Mutations in a minibinder against a Planctomycetaceae methyltransferase domain protein

Target sequence: MNSPSEASTAGQAVYSKRILSIYDLWVLGISNSLIWKCRTRHILSWMNQSLTANHLDVGVGTGYYLEHCTFPDLNVRLGLLDLNSNSLAAATSRAGRYKPESYQADILQPLPDQPKRFDSVSLNYLLHCLPGDLTTKSILFDHLNQWLNPGAIISGSTILAEGIPRSLPARKLMNFYNEKKIFTNAADSRDELQSRLQSRYTDVELKVTGCVALFRARYTPSTTN

Starting binder, 63 residues: SEEESERRFVEMFFKFLRELLAAIRREKEKNGGKITIGKILYLILVYGERYLMTFMFELPQQN

Backbone model:
Amino acid sequence: MNSPSEASTAGQAVYSKRILSIYDLWVLGISNSLIWKCRTRHILSWMNQSLTANHLDVGVGTGYYLEHCTFPDLNVRLGLLDLNSNSLAAATSRAGRYKPESYQADILQPLPDQPKRFDSVSLNYLLHCLPGDLTTKSILFDHLNQWLNPGAIISGSTILAEGIPRSLPARKLMNFYNEKKIFTNAADSRDELQSRLQSRYTDVELKVTGCVALFRARYTPSTTN
Amino acid sequence: SEEESERRFVEMFFKFLRELLAAIRREKEKNGGKITIGKILYLILVYGERYLMTFMFELPQQN
């Protein structure tokens, strides 16, 4: 049984509210609409449709979605998982009203045992930042499934590249991010994402808005050998 | 720390300004010394996002 105290040892927020506000306005507000052509409100709405009162957020960023989402119950168990301790600190602060469990981990590596599994998980703007192509980095779903109850809802959003029309400036920006390893999504396509989800989950839904894939699926593990 | 992050944010802001001004200069050179306000705003958008993403996702300063 993993100790909640280990999950909750994420440090204090290292970013001021001013820096977070600038980032939220510019990156989540303006750039999502004008560069990636998918408004942040649309991503938040997708997330809200998939939340339960026992939820894990993977790739928490600055905690924006956790601050603004609407959970279906007043009492919610919230877990946060991210490799970046600064992100965990910011998200823990912004979602402080839920007293979240904080887990610093690399989802691309095996996770420690989780005695109390989750009923829903969100992966917003995560996959395009993970190294490898979708075939390789989809191992994260195998690791994540060890923390999910049967019937759990998986949802998320990611920026695609392969086969996606983009303006020339948006293409140049995406190339810059891939060069700097801020993105690692050059080979990420709708079809490959769908295939990786369908091989692991049921009830797969996938919708592309601008450059962004919104996805949802259900974890229905086999009980047979 | 928060104070160290604020200092790094400010230092990287000046790098962003230099890169933005260089980009504006290059765009003017391509268009006979002229640049529209719309193009300037677009460059600000792109370079500003580059700056903020680089700041947010850069590891603590490595040597």

The site is largely helical and rich in nonpolar side chains. The binder's first helix lies along target V14, S16, R18, I19 and I22. Its second helix covers target Y15, Y23, W26 and V27 and extends across S31, P169, L173, F176 and Y177. All structures and effects described here come from computational prediction and assessment of the interface, not from measurement. Each candidate is compared with the reference, the best design up to that point, and mutations always refer to the binder.

If we introduce F9→H, we see looser predicted binding. In the reference, F9 of the first helix rests against target I19 and I22. The candidate yields no reliable pose, so the contacts of histidine are unknown, but a smaller, more polar ring is plausibly a poor partner for these aliphatic side chains. F9 is retained.

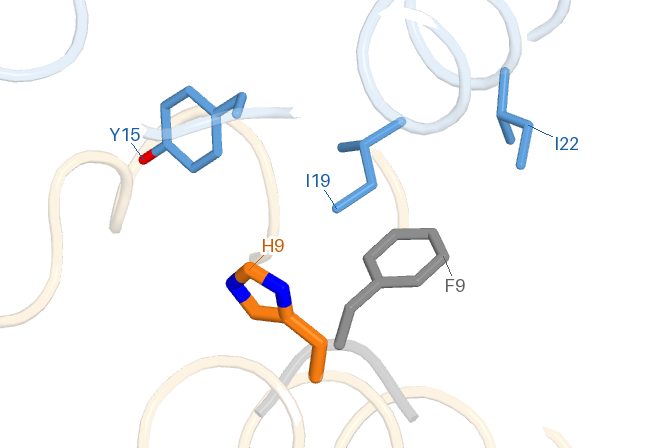
F9→H overlaid on the reference pose near target Y15, I19 and I22, with the old side chain in gray, the new one in orange and target residues in blue. Only one of the repeated predictions is pictured each time, with dashes for its possible hydrogen bonds; the text counts only contacts that most of the models share.

When M53→D is applied, contact with the target should weaken greatly. M53, on the second helix, sits among target Y23, Y177 and I182. The aspartate candidate cannot be placed with confidence. Burying a short, charged side chain in these aromatic and aliphatic surroundings is a likely cause, and M53 stays.

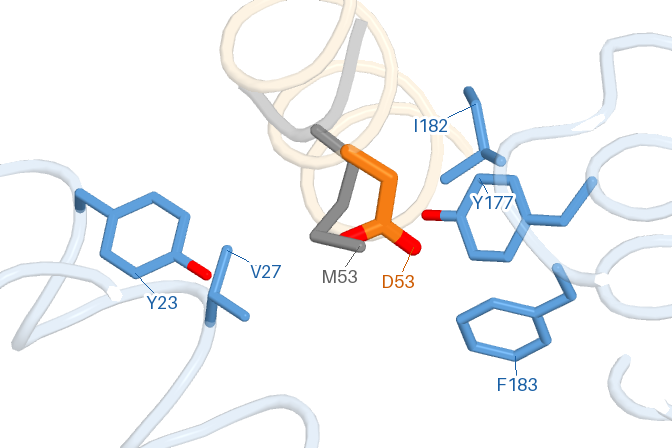
M53→D overlaid on the reference pose, with target Y23, V27, Y177 and I182.

The next change is E49→D, and the predicted outcome is an improvement. Both acids hydrogen-bond to target S31 and Y177 and touch L173 from the second helix. Aspartate is one methylene shorter, and it keeps these bonds while giving up glutamate's packing against S31 and Y177. Nearby, binder M53 gains contact with target V27, and the backbone of binder R50 bonds to Y177. The shorter acid may let the helix settle more snugly. This candidate becomes the reference.

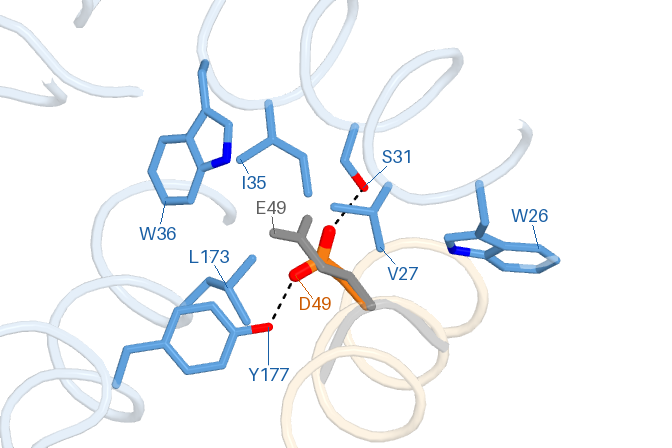
E49→D with target W26, S31, L173 and Y177.

If we introduce R8→Q, K15→D, V46→I and R50→M together, predicted binding holds about steady. Binder positions 8 and 15, on the first helix, have no lasting target contact before or after. On the second helix, I46 keeps target P169 but loses L173, while M50 preserves arginine's contacts with L173 and F176 and adds K172. Binder E58 also forms a salt bridge to target K180. Small gains and losses may cancel, and the reference is unchanged.

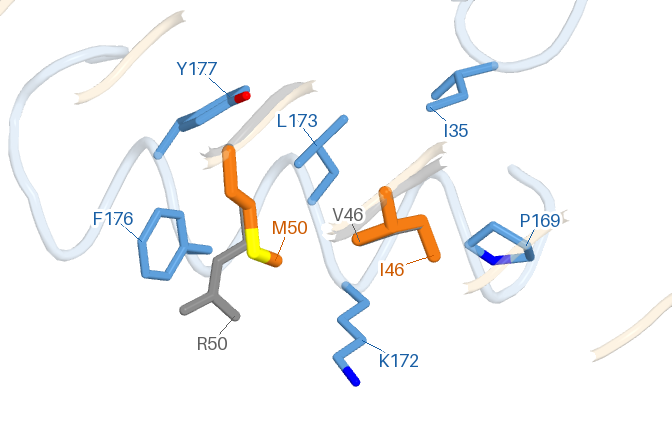
R50→M and V46→I with target P169, K172, L173 and F176.

When E2→D, Y47→F, D49→L and F57→N are applied, the modelled interaction weakens sharply, and no dependable pose emerges. In the reference, E2 touches target S16, Y47 only grazes target K172, and F57 has no consistent partner. D49→L is the natural suspect, since leucine cannot supply the side-chain hydrogen bonds to target S31 and Y177, but its effect is not isolated. None of these mutations is kept.

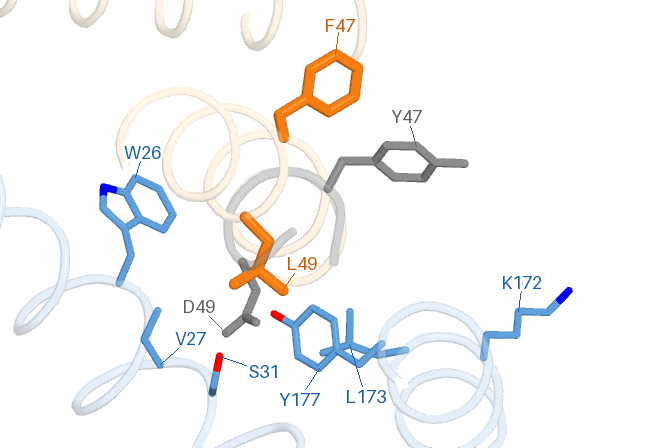
D49→L and Y47→F with target S31, K172, L173 and Y177.

A single change is made on the second helix, M56→F, and predicted binding improves. Methionine contacts target Y15 and Y23. Phenylalanine keeps both and also reaches I19, L20 and T62, which suggests that its broad ring fills nonpolar space that methionine leaves open. Alongside it, binder F57 meets target G61, and binder E58 pairs with target K180 and leans on I182. F56 enters the reference.

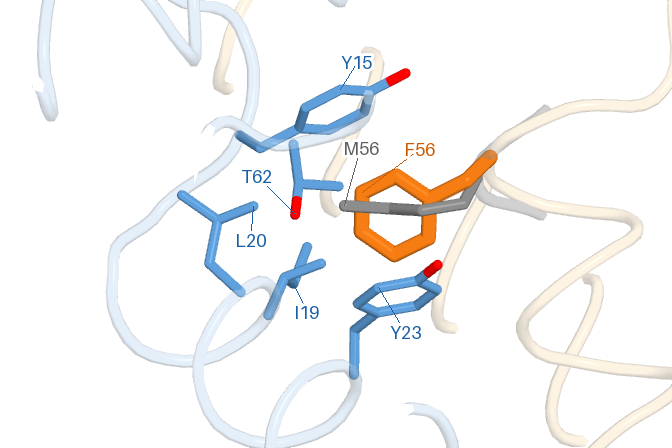
M56→F with target Y15, I19, L20, Y23 and T62.

If we introduce E6→A, the model gives looser binding. From the first helix, E6 hydrogen-bonds to target S16, forms a salt bridge with R18 and lies against I19. Alanine loses the polar interactions and only brushes I19. A methyl group appears too small to engage this stretch of the target, so the mutation is dropped.

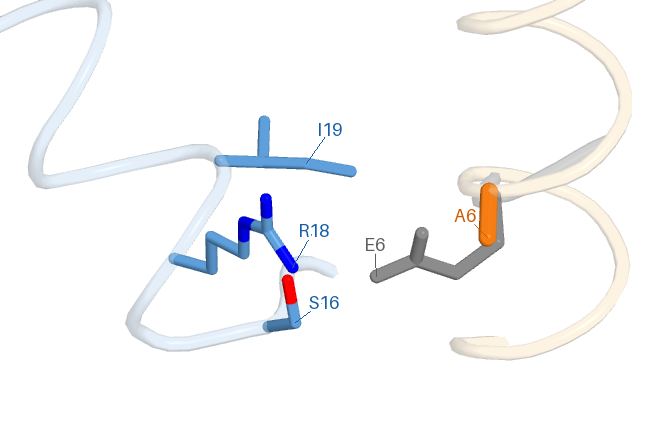
E6→A with target S16, R18 and I19.

When S5→T, G48→V, L52→M and F56→M are applied, contact with the target should weaken. T5 keeps serine's hydrogen bond to the backbone of target V14 and adds packing there. V48 makes fuller contact with target W26 than glycine does, whereas M52 loses leucine's contact with that ring. Returning to M56 gives up target I19, L20 and T62. This reversal of an earlier gain probably contributes, although the four effects cannot be separated. The reference stands.

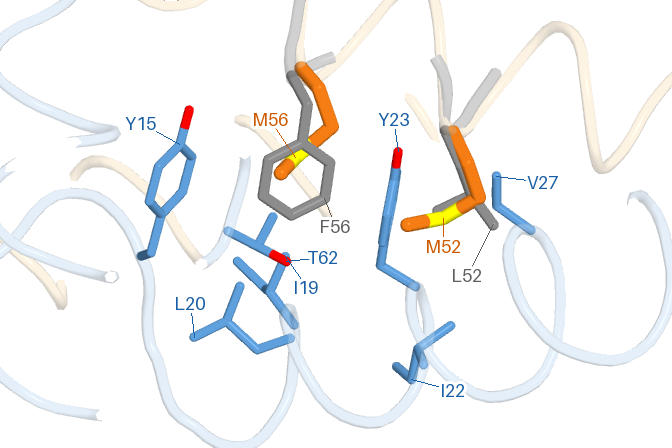
F56→M and L52→M with target Y15, I19, L20, Y23 and T62.

Four changes are made to the binder: S5→V, F55→S, F56→V and E58→V. The predicted outcome is a steep decline. V5 touches target Y15 but has no hydroxyl to bond with the V14 backbone. S55 loses target I19 and scarcely reaches Y15, V56 retains only target Y23, and V58 gives up the salt bridge to target K180 and the contact with I182. Shrinking two adjacent aromatic residues probably hollows out the interface, with the polar losses adding to the cost. The set is discarded.

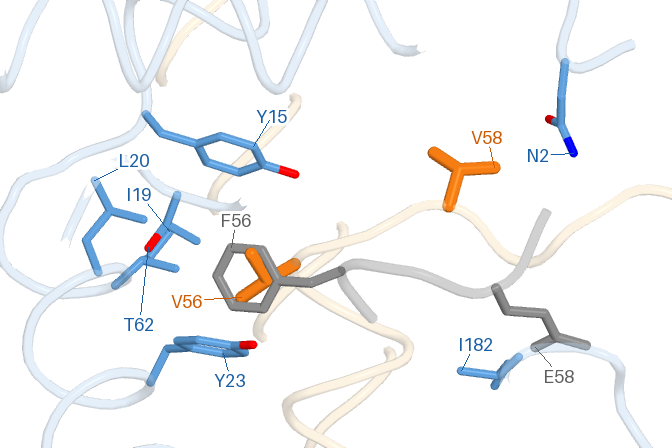
F56→V and E58→V with target Y15, I19, Y23 and I182.

If we introduce E2→D, M53→I, F55→L and E58→D, we see far looser predicted binding, without a trustworthy pose. In the reference, these positions contact target S16, Y23 and Y177, Y15 and I19, and K180 and I182, respectively. Each substitution preserves general chemical character but shortens or reshapes the side chain. Reach and shape may therefore matter as well as polarity, though no single mutation can be blamed. None is carried forward.

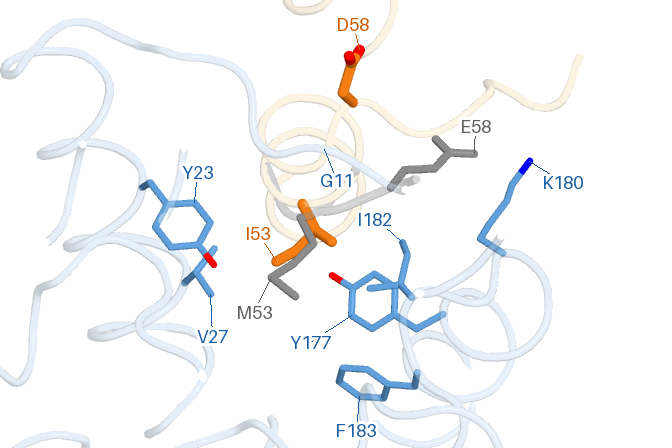
M53→I and E58→D with target Y23, Y177, K180 and I182.

When S1→A is applied, the predicted interaction persists essentially unchanged. This residue sits in the loop at the binder's N-terminus and only skims target V14 as either serine or alanine. Its hydroxyl seems to add little, and the reference keeps S1.

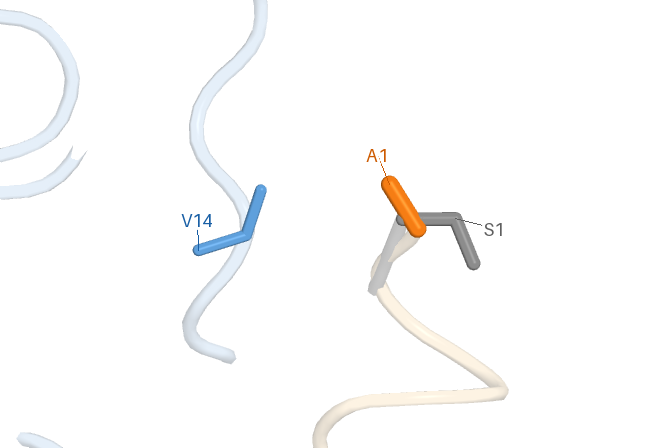
S1→A beside target V14.

Two changes are made on the second helix, Y42→V and P60→R, and the computed outcome is an improvement. Valine initially keeps tyrosine's contact with target P169. P60 has no persistent partner, whereas R60 forms a salt bridge with target D82, hydrogen-bonds to S87, and engages N84 through packing and a backbone hydrogen bond. A long, positive side chain suits this polar, acidic patch and offers a plausible explanation, but neither mutation is tested alone. Both join the reference.

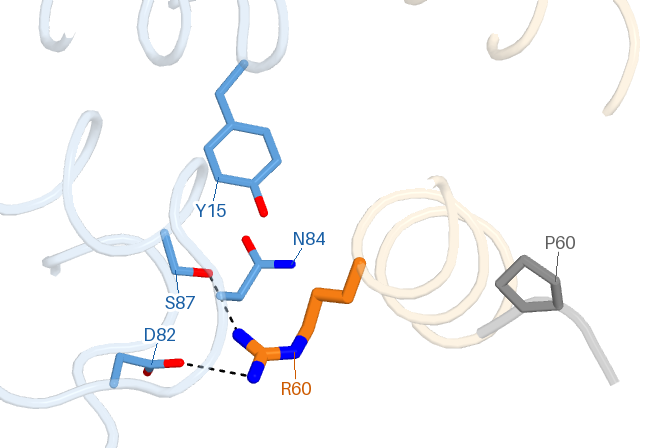
P60→R with target D82, N84 and S87, the previous binder being overlaid on the new pose.

If we introduce V42→Y, Y51→E, F57→H and R60→A, predicted binding is much looser and the pose becomes uncertain. Y42 restores the earlier residue at target P169. Alanine cannot reproduce the side-chain bonds of R60 to target D82 and S87, and H57 puts a more polar ring where F57 meets target K181 and I182. Y51 has no regular target contact, although a charge there could disturb the binder's own packing. Earlier designs hold a pose without R60, so its loss is unlikely to be the whole explanation. The reference is retained.

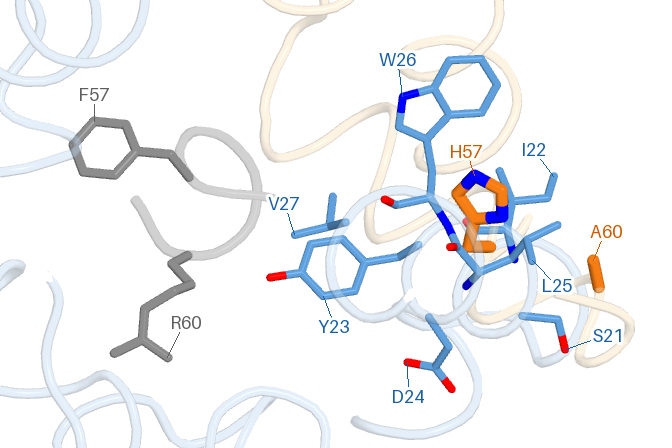
R60→A and F57→H overlaid on the reference pose, with target I22, Y23, W26 and V27.

When E2→S, E6→W, R50→M and L52→F are applied, contact with the target should strengthen. S2 keeps the main-chain hydrogen bond to target A13 while shedding glutamate's packing. W6 trades the polar bonds to target S16 and R18 for contact along R18, I19 and I22. Unlike alanine, tryptophan may offer enough surface to repay that loss. M50 still lies against target L173 and F176. F52 contacts only target W26, a narrower footprint than leucine's, but binder F56 now reaches target I22 and binder D49 gains a hydrogen bond to W26. The benefit belongs to the combination, which becomes the reference.

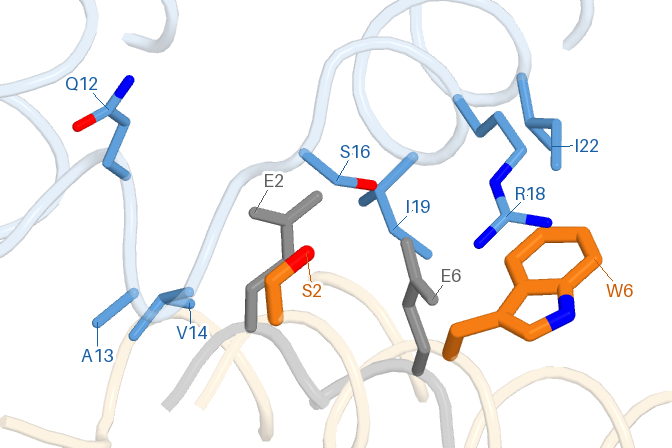
E6→W and E2→S with target A13, S16, R18, I19 and I22.

One change is made to the binder, F55→L, and the predicted outcome is a large decline. F55 rests against target I19, whereas leucine makes no sustained target contact. Losses extend to other positions: binder S2 loses its bond to target A13, W6 loses target I22, and L59 loses target V14. The ring may brace this end of the interface, consistent with the poor results of both earlier candidates that replace it. F55 is kept.

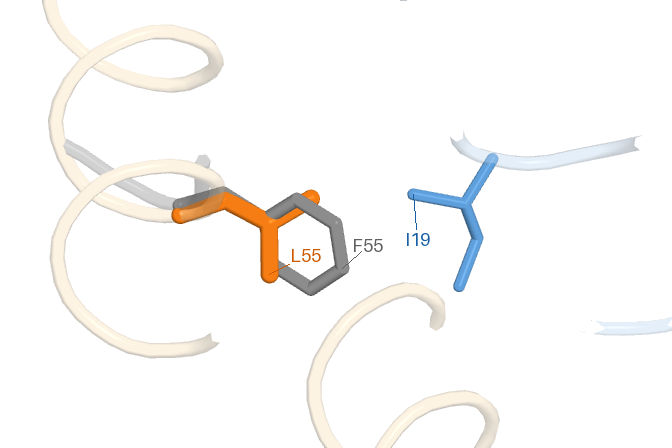
F55→L beside target I19.

The best design overall carries E2→S, E6→W, Y42→V, E49→D, R50→M, L52→F, M56→F and P60→R. It has a confidently modelled interface and is predicted to bind far better than the starting design.

Final binder: SSEESWRRFVEMFFKFLRELLAAIRREKEKNGGKITIGKILVLILVYGDMYFMTFFFELRQQN

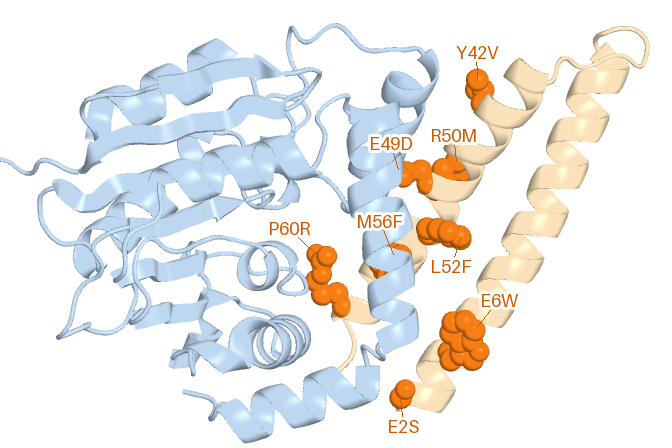
The final complex, with the target in pale blue, the binder in pale orange and side chains that differ from the start as orange spheres.

The predictions favor a binder that covers target I19, I22 and Y23 with large nonpolar side chains, particularly phenylalanine at binder positions 9, 55 and 56. Methionine at 53 suits the surface formed by target V27 and Y177. Beside this core, binder position 49 favors a short acid that hydrogen-bonds to target W26, S31 and Y177. Position 6 appears to need reach, supplied by glutamate's polar bonds or tryptophan's broad surface.

Tryptophan at 6, methionine at 50, phenylalanine at 52 and arginine at 60 are supported only in combination, and in the final model R60 retains its contact with target N84 but not the D82 salt bridge. The predictions argue against a charge at binder position 53, histidine at 9, alanine at 6 and smaller side chains at 55 or 56, even when those side chains remain hydrophobic.